# Side-chain recognition in a minibinder against a HAD family phosphatase

The target is a HAD family phosphatase from an Ignavibacteriota bacterium.

Target sequence: MIKAIIFDMDGLLINSEPVWFKAKVNLMKSINLEWTHEDQTSTMGVPTKFWIDYIFNKVNGVLSKEEILHGVTDRMKNLYRNGEIELMPGALDALNIAKQKYKVGLATGSYKELMEIILEVNNWEKYFEVILSSDDLQRGKPFPDIYIEVMKRLNAEPKETVILEDSRDGIRSGVSSGANVIAVPSKEVEVPKEVLNSAAFVIDSLEDFPDILNKLNSK

Starting binder: STPEERAFDVHWDLLLGLKARGERDAADRLWQSYQAIQATLDGIDDEAEKRRLVEEWAVENRARFG

Modelled complex:
Amino acid sequence: MIKAIIFDMDGLLINSEPVWFKAKVNLMKSINLEWTHEDQTSTMGVPTKFWIDYIFNKVNGVLSKEEILHGVTDRMKNLYRNGEIELMPGALDALNIAKQKYKVGLATGSYKELMEIILEVNNWEKYFEVILSSDDLQRGKPFPDIYIEVMKRLNAEPKETVILEDSRDGIRSGVSSGANVIAVPSKEVEVPKEVLNSAAFVIDSLEDFPDILNKLNSK
Amino acid sequence: STPEERAFDVHWDLLLGLKARGERDAADRLWQSYQAIQATLDGIDDEAEKRRLVEEWAVENRARFG
Repeated sequence: MIKAIIFDMDGLLINSEPVWFKAKVNLMKSINLEWTHEDQTSTMGVPTKFWIDYIFNKVNGVLSKEEILHGVTDRMKNLYRNGEIELMPGALDALNIAKQKYKVGLATGSYKELMEIILEVNNWEKYFEVILSSDDLQRGKPFPDIYIEVMKRLNAEPKETVILEDSRDGIRSGVSSGANVIAVPSKEVEVPKEVLNSAAFVIDSLEDFPDILNKLNSK
Repeated sequence: STPEERAFDVHWDLLLGLKARGERDAADRLWQSYQAIQATLDGIDDEAEKRRLVEEWAVENRARFG
């Protein structure tokens, strides 16, 4: 039966997208440019390389790609340190349920320092036996590498593992790892139906996670 | 796209087909094949060589799992 649960962070445990938006607005404002809703919509839910390239083209040589990356991530750090972290519905209950009976991991596409700030501000380090970020690996989601490594460190088999994910590439990563994926799809960024159909379950909110976990364990 | 991304895309397309047909044992074998090609690519610096290996792998795995 299920012995391990691995959480994604951004868009699953925390509502991070508004903070990314604000960081990009603040960066653009610092060079007398705007970051519009259309800009945000065009780059929401995409890999880091894509939104860096998008901003790089928009600033027309004013900032390097490295300056864009650090400019956004430094602002993210400050926003998170100032407590701008909204939990997704059911996130805390899901963590509390998982901690009681299961080996628990965190696998985030976020940078390690951002992840660490979120964990510190929320006092969440206690929930996780294994914590990995994209900085710890050569390649990020949709590659399954991060989930394979978390399962390895938890000494958990894929068939005994539940992964909770919200995004197209996160779900593909989890499914490709061989684990049981519960998709909690983002309402703001469409996840293709074929990707949702690859998951073991699709639920509207982490508030439904306890019921699905009970179904998986009733067999 | 990189050779590693190409290998993932081929793996993903085949995996979706196997899952749709309920072929769990084949999905496990595909996963092992995918892990092996990614491990091979990790040891190679030459992008052209990686691309050739991925396409050979893709032909073989489409025949096996397609």

Every complex described here is a computed model, and every binding outcome is a prediction rather than a measurement.

## 1. L15->M

The binder mutation L15->M comes out far behind the starting design, our initial baseline, in the prediction. L15, on the binder's first helix, rests against the target's V175, whereas the methionine variant cannot be placed reliably. Leucine's compact, branched shape may fit here better than a longer, flexible chain.

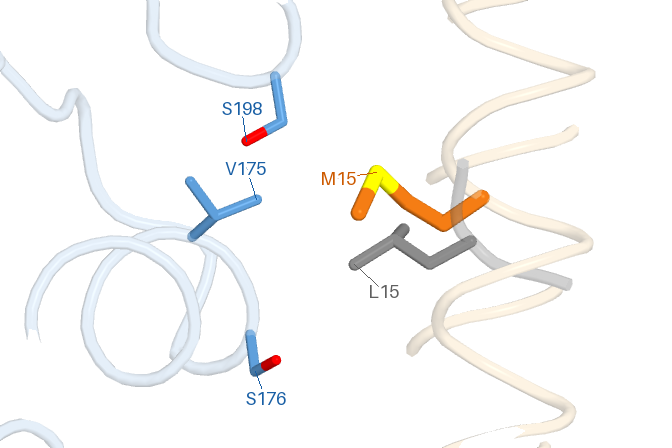
L15->M near target V175, S176 and S198, with the old side chain gray, the new one orange and target residues blue. Only one of the repeated predictions is pictured each time, with dashes for its possible hydrogen bonds; some don't hold up in repeat predictions, and the text doesn't count them.

## 2. W12->M

With W12->M, the prediction falls far behind the baseline. The binder's W12, also on the first helix, lies against target R172, V175 and S198; with methionine, no dependable pose emerges. A slender chain probably cannot replace the broad indole surface.

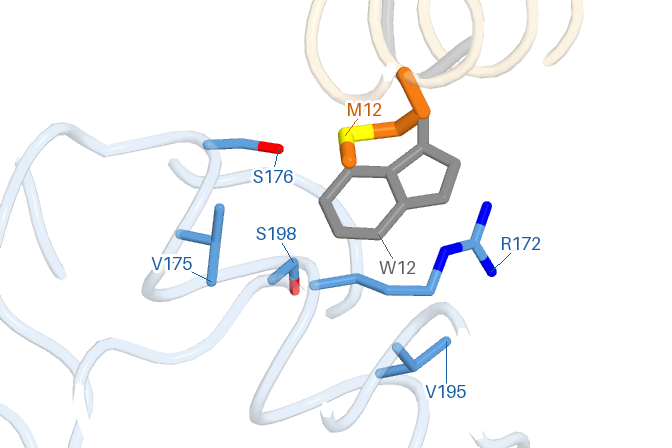
W12->M laid onto the earlier pose, near target R172, V175 and S198.

## 3. F8->Y

F8->Y finishes far behind in the prediction. The binder's F8 nestles among target P142, F143, P144 and R172, and adding just a hydroxyl leaves the docking uncertain. The site may lack either room or a hydrogen-bond partner for that group.

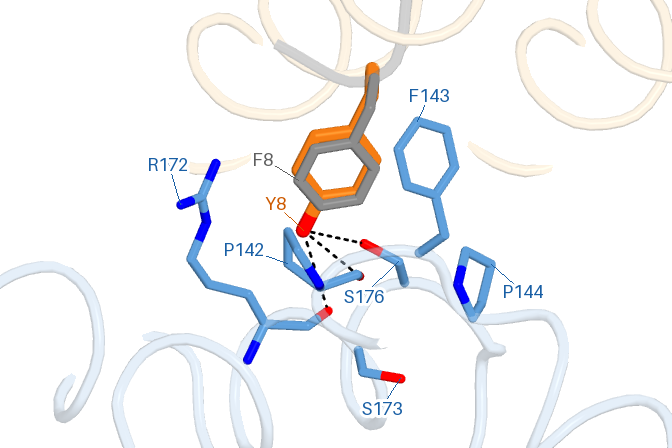
F8->Y among target P142, F143, P144 and R172.

## 4. L15->Y

The prediction puts L15->Y far behind. As with methionine, the binder's leucine contact with target V175 gives way to an unsettled complex. Both replacements reach farther than leucine, which suggests limited space.

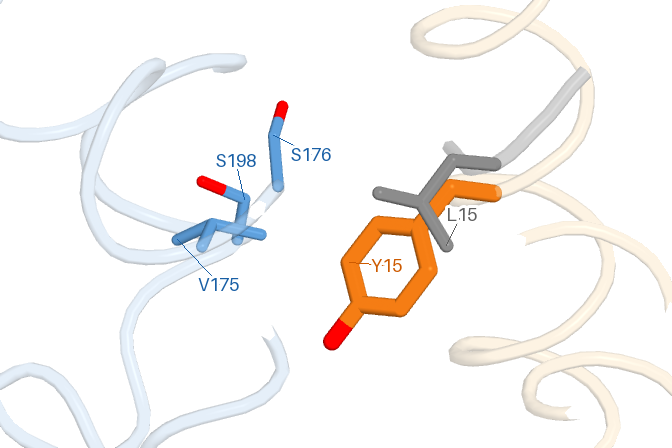
L15->Y beside target V175, S176 and S198.

## 5. H11->F

H11->F comes out ahead in the prediction and becomes the baseline. On the binder's first helix, histidine only grazes target S176, while phenylalanine settles against it, as F8 now does too. Closer nonpolar packing plausibly outweighs the loss of binder L15's contact with target V175 and binder Q38's hydrogen bond to target R139.

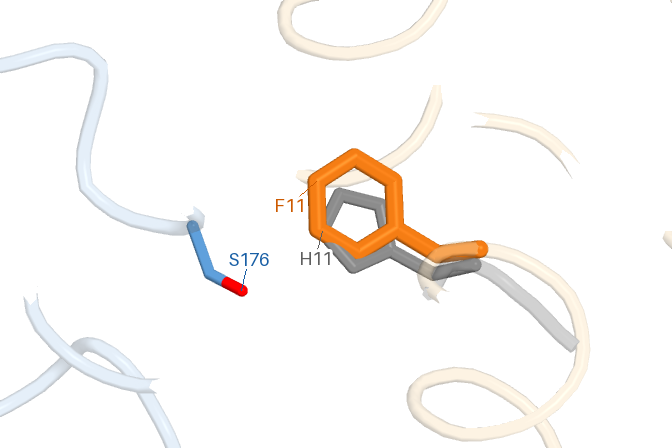
H11->F next to target S176.

## 6. F8->S

F8->S lands far behind in the prediction. The binder loses its ring against target P142, F143, P144, R172 and S176 and adopts a different pose, with serine merely brushing target D74 and N78. Together with the tyrosine result, this suggests an anchor that needs a large, wholly nonpolar side chain.

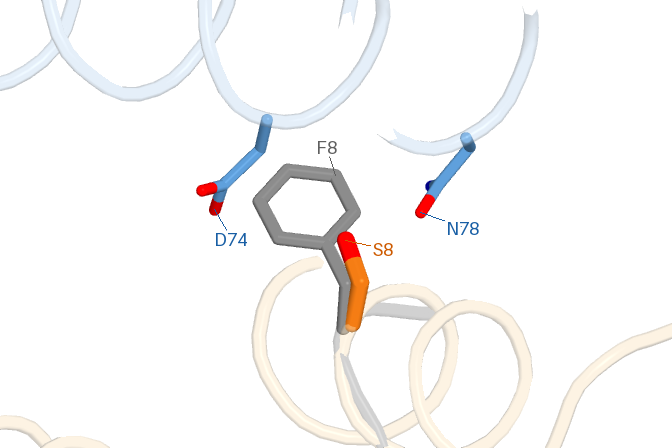
F8->S near target D74 and N78, with the old binder laid onto the new pose.

## 7. Y34->L

For Y34->L, the predicted result is far behind the baseline. Y34, on the binder's second helix, covers target P144, but leucine finds no lasting partner. Binder W31 and Q38 gain contacts, while E4 and E5 leave target F143 and F8 leaves P144. Aromatic rings pair well with proline, and this pairing may position both helices.

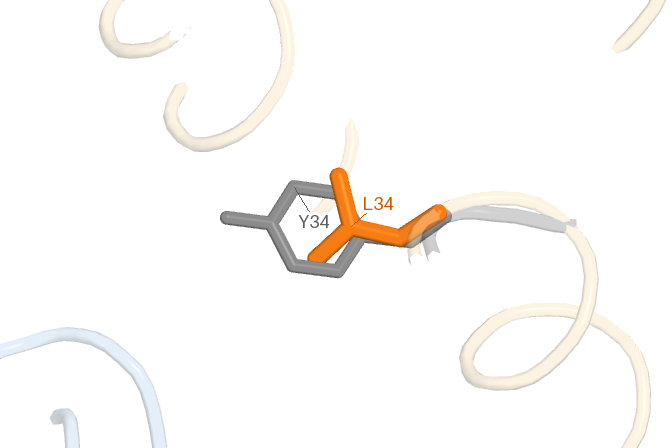
Y34->L with the old binder laid onto the new pose, and no target residue close enough to draw.

## 8. K19->L

K19->L moves ahead in the prediction and is carried forward. The binder's lysine, on the first helix, lies along target V175 and S198; leucine only skims them, and binder Q38 regains its hydrogen bond to target R139. The lighter local contact does not explain the gain, though an uncharged, helix-friendly residue may sit more comfortably beside valine.

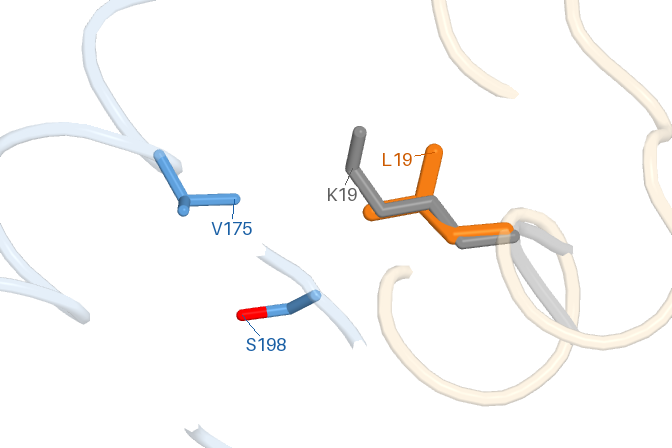
K19->L near target V175 and S198.

## 9. Q38->L

Q38->L falls behind in the prediction. Leucine cannot make the hydrogen bond that links this glutamine, on the binder's second helix, to target R139, and binder F8 also slips off target S176. A nonpolar side chain seems poorly matched to these charged surroundings.

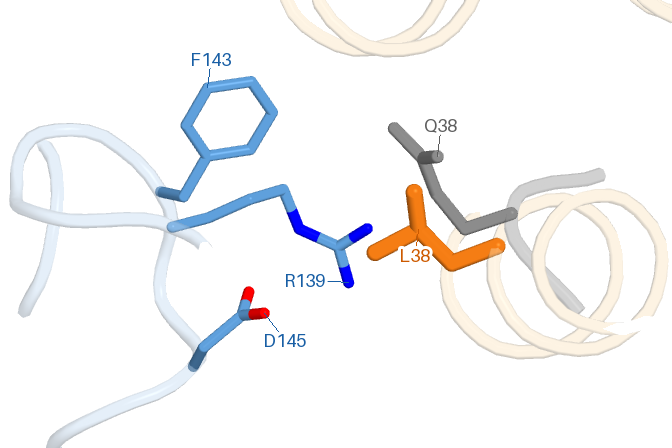
Q38->L near target R139, F143 and D145.

## 10. R29->A

R29->A comes out level in the prediction, so the baseline stays. Neither side chain at this position on the binder's second helix engages the target consistently, which probably explains the tolerance.

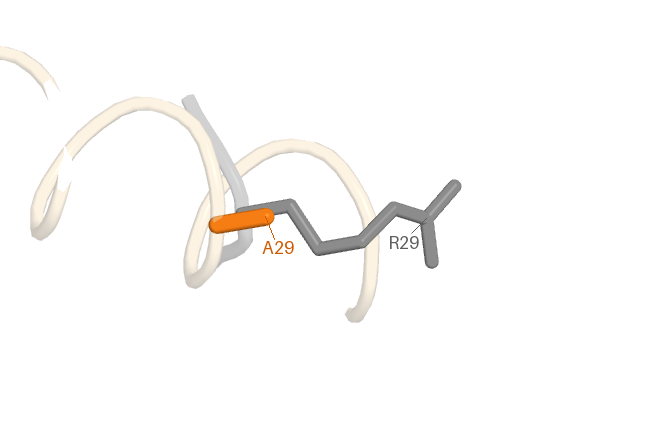
R29->A, with no target residue close enough to draw.

## 11. Q38->K

The prediction leaves Q38->K far behind. The binder's lysine forms a salt bridge with target D145, but trades glutamine's hydrogen bond to target R139 for close contact between like charges. In this geometry, repulsion may cost more than the bridge returns.

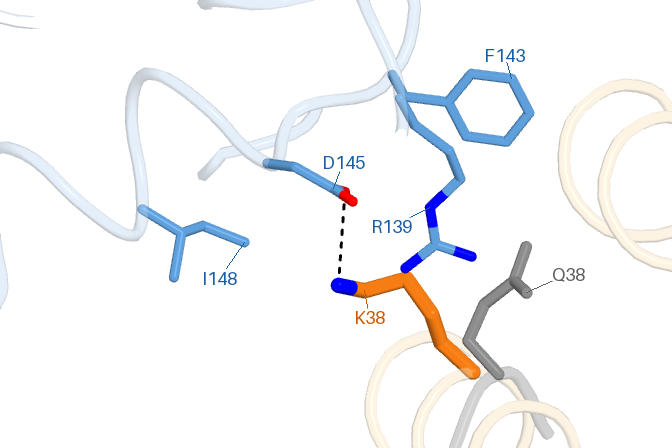
Q38->K near target R139 and D145.

## 12. E5->D

E5->D ends up behind in the prediction. Near the start of the binder's first helix, glutamate leans on target F143, which aspartate hardly reaches; binder W31 also loses contact with target S177. Since the charge is unchanged, side-chain length or aspartate's weaker helix preference is the likely cause.

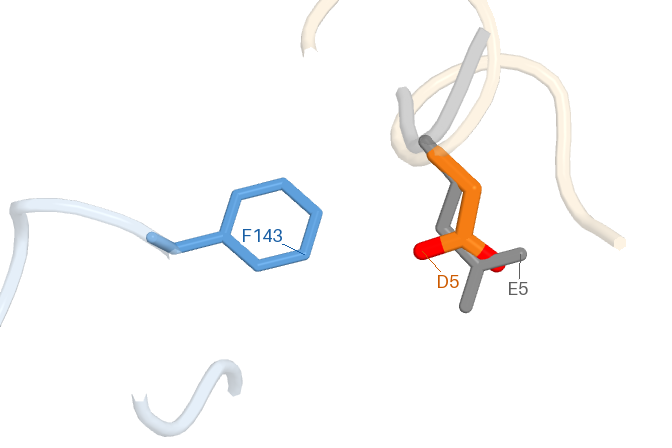
E5->D beside target F143.

## 13. Q38->R

Q38->R draws level in the prediction and is not kept. Like lysine, the binder's arginine gives up the hydrogen bond, approaches target R139's positive charge and forms a salt bridge with D145. It also lies against target P144. That contact and its more diffuse charge may explain why it fares better than lysine.

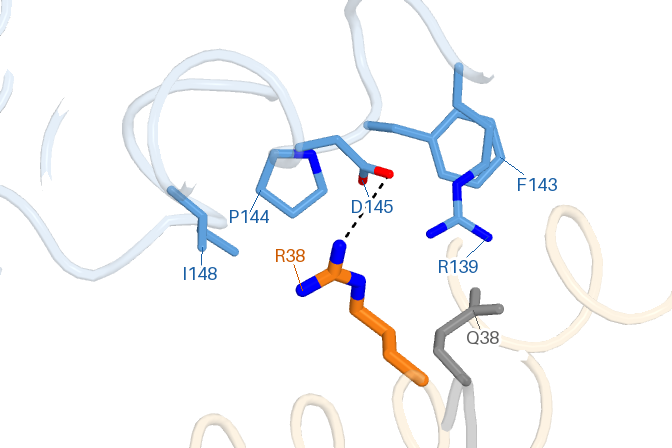
Q38->R near target R139, P144 and D145.

## 14. L19->P

With L19->P, the variant drops far behind in the prediction. The binder's light touch on target V175 and S198 disappears. Proline lacks a backbone amide hydrogen, so distortion of the first helix probably matters more than that small loss.

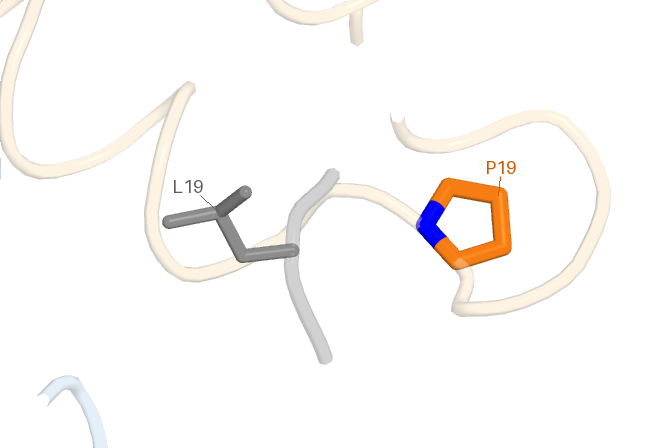
L19->P with the old binder laid onto the new pose, and no target residue close enough to draw.

## 15. L15->F

L15->F comes out far behind in the prediction. The ring meets target V175 more fully than leucine does in this baseline, but binder F8 loses target P144 and S176 while gaining R172. Extra length at position 15 appears to displace the anchor, consistent with the methionine and tyrosine results.

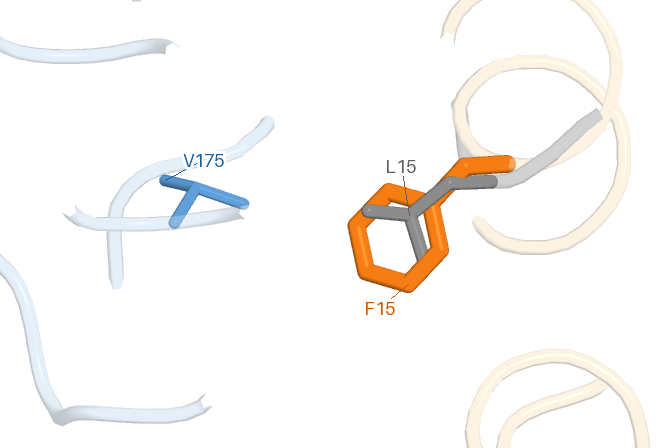
L15->F against target V175.

## 16. W31->R

The prediction places W31->R ahead, making it the baseline. On the binder's second helix, tryptophan hydrogen-bonds to the backbone of target S176 and touches S177. Arginine bonds to the backbone of both V175 and S176 and rests on G178. Its guanidinium suits carbonyls exposed at the end of a helix, apparently outweighing the loss of binder F8's contact with target S176 and binder Q38's bond to target R139.

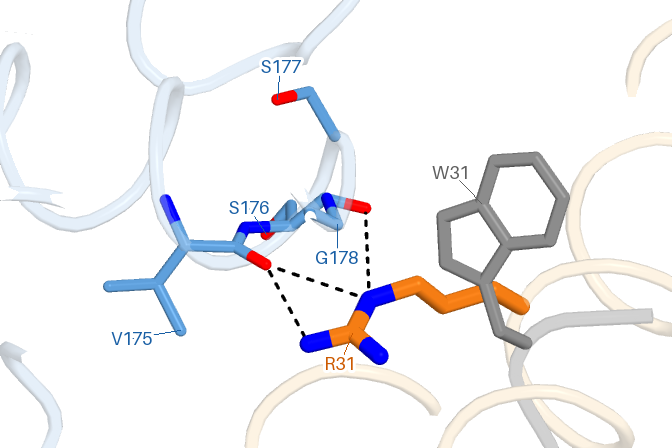
W31->R near target V175, S176, S177 and G178.

## 17. F11->L

F11->L runs even with the baseline in the prediction, and phenylalanine stays. Leucine makes only glancing contact with target S176, and binder R31 loses its bond to that residue's backbone. These losses leave no clear mark, suggesting that nonpolar character matters more here than a ring.

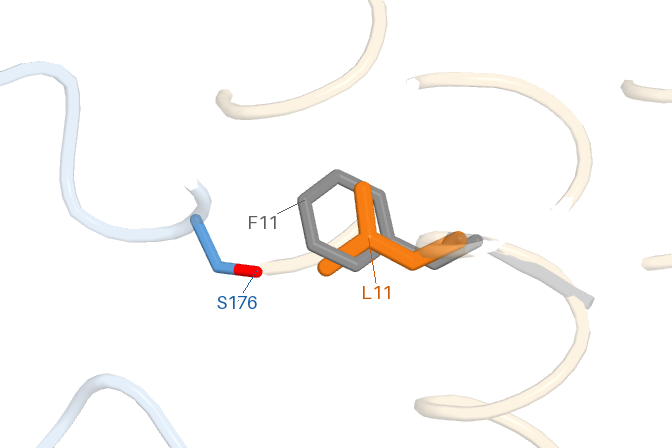
F11->L next to target S176.

## 18. W12->R

W12->R comes out far behind in the prediction. The binder's tryptophan spans target R172 and V175, whereas the arginine variant has no trustworthy pose. Repulsion from R172 may contribute, but neutral methionine also fared poorly, pointing to loss of the indole as the shared cause.

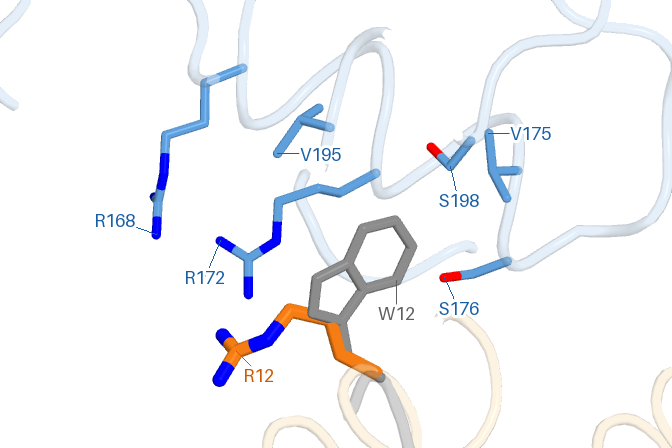
W12->R laid onto the earlier pose, near target R168, R172 and V175.

## What the target wants

The best design carries H11->F/K19->L/W31->R and comes out far ahead of the start in the prediction, with a confidently modelled interface.

Final binder: STPEERAFDVFWDLLLGLLARGERDAADRLRQSYQAIQATLDGIDDEAEKRRLVEEWAVENRARFG

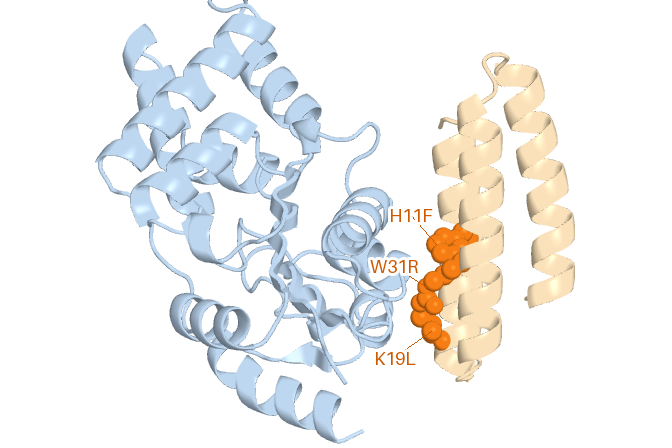
The final complex, with the target pale blue, the binder pale orange and side chains that differ from the start as orange spheres.

The predictions favor an aromatic core on the binder: F8 against target P142, F143 and P144, W12 across target R172 and V175, and Y34 over target P144. Around it, they favor phenylalanine or leucine at binder position 11 beside target S176, and leucine at positions 15 and 19 near target V175.

At the edges, they favor binder R31 bonding to the target backbone at V175 and S176, glutamate at position 5 reaching target F143, and glutamine or arginine at position 38. The final model also pairs binder D28 with target K159 and binder D42 with target R139, and sets binder E4 against target F143 and binder L16 against target E194, though no variant tests these positions.

The predictions argue against removing the core rings, adding a hydroxyl to F8, shortening E5, lengthening L15, putting proline at position 19, or placing leucine or lysine at position 38. A new contact offers little predicted benefit if it unseats the aromatic core.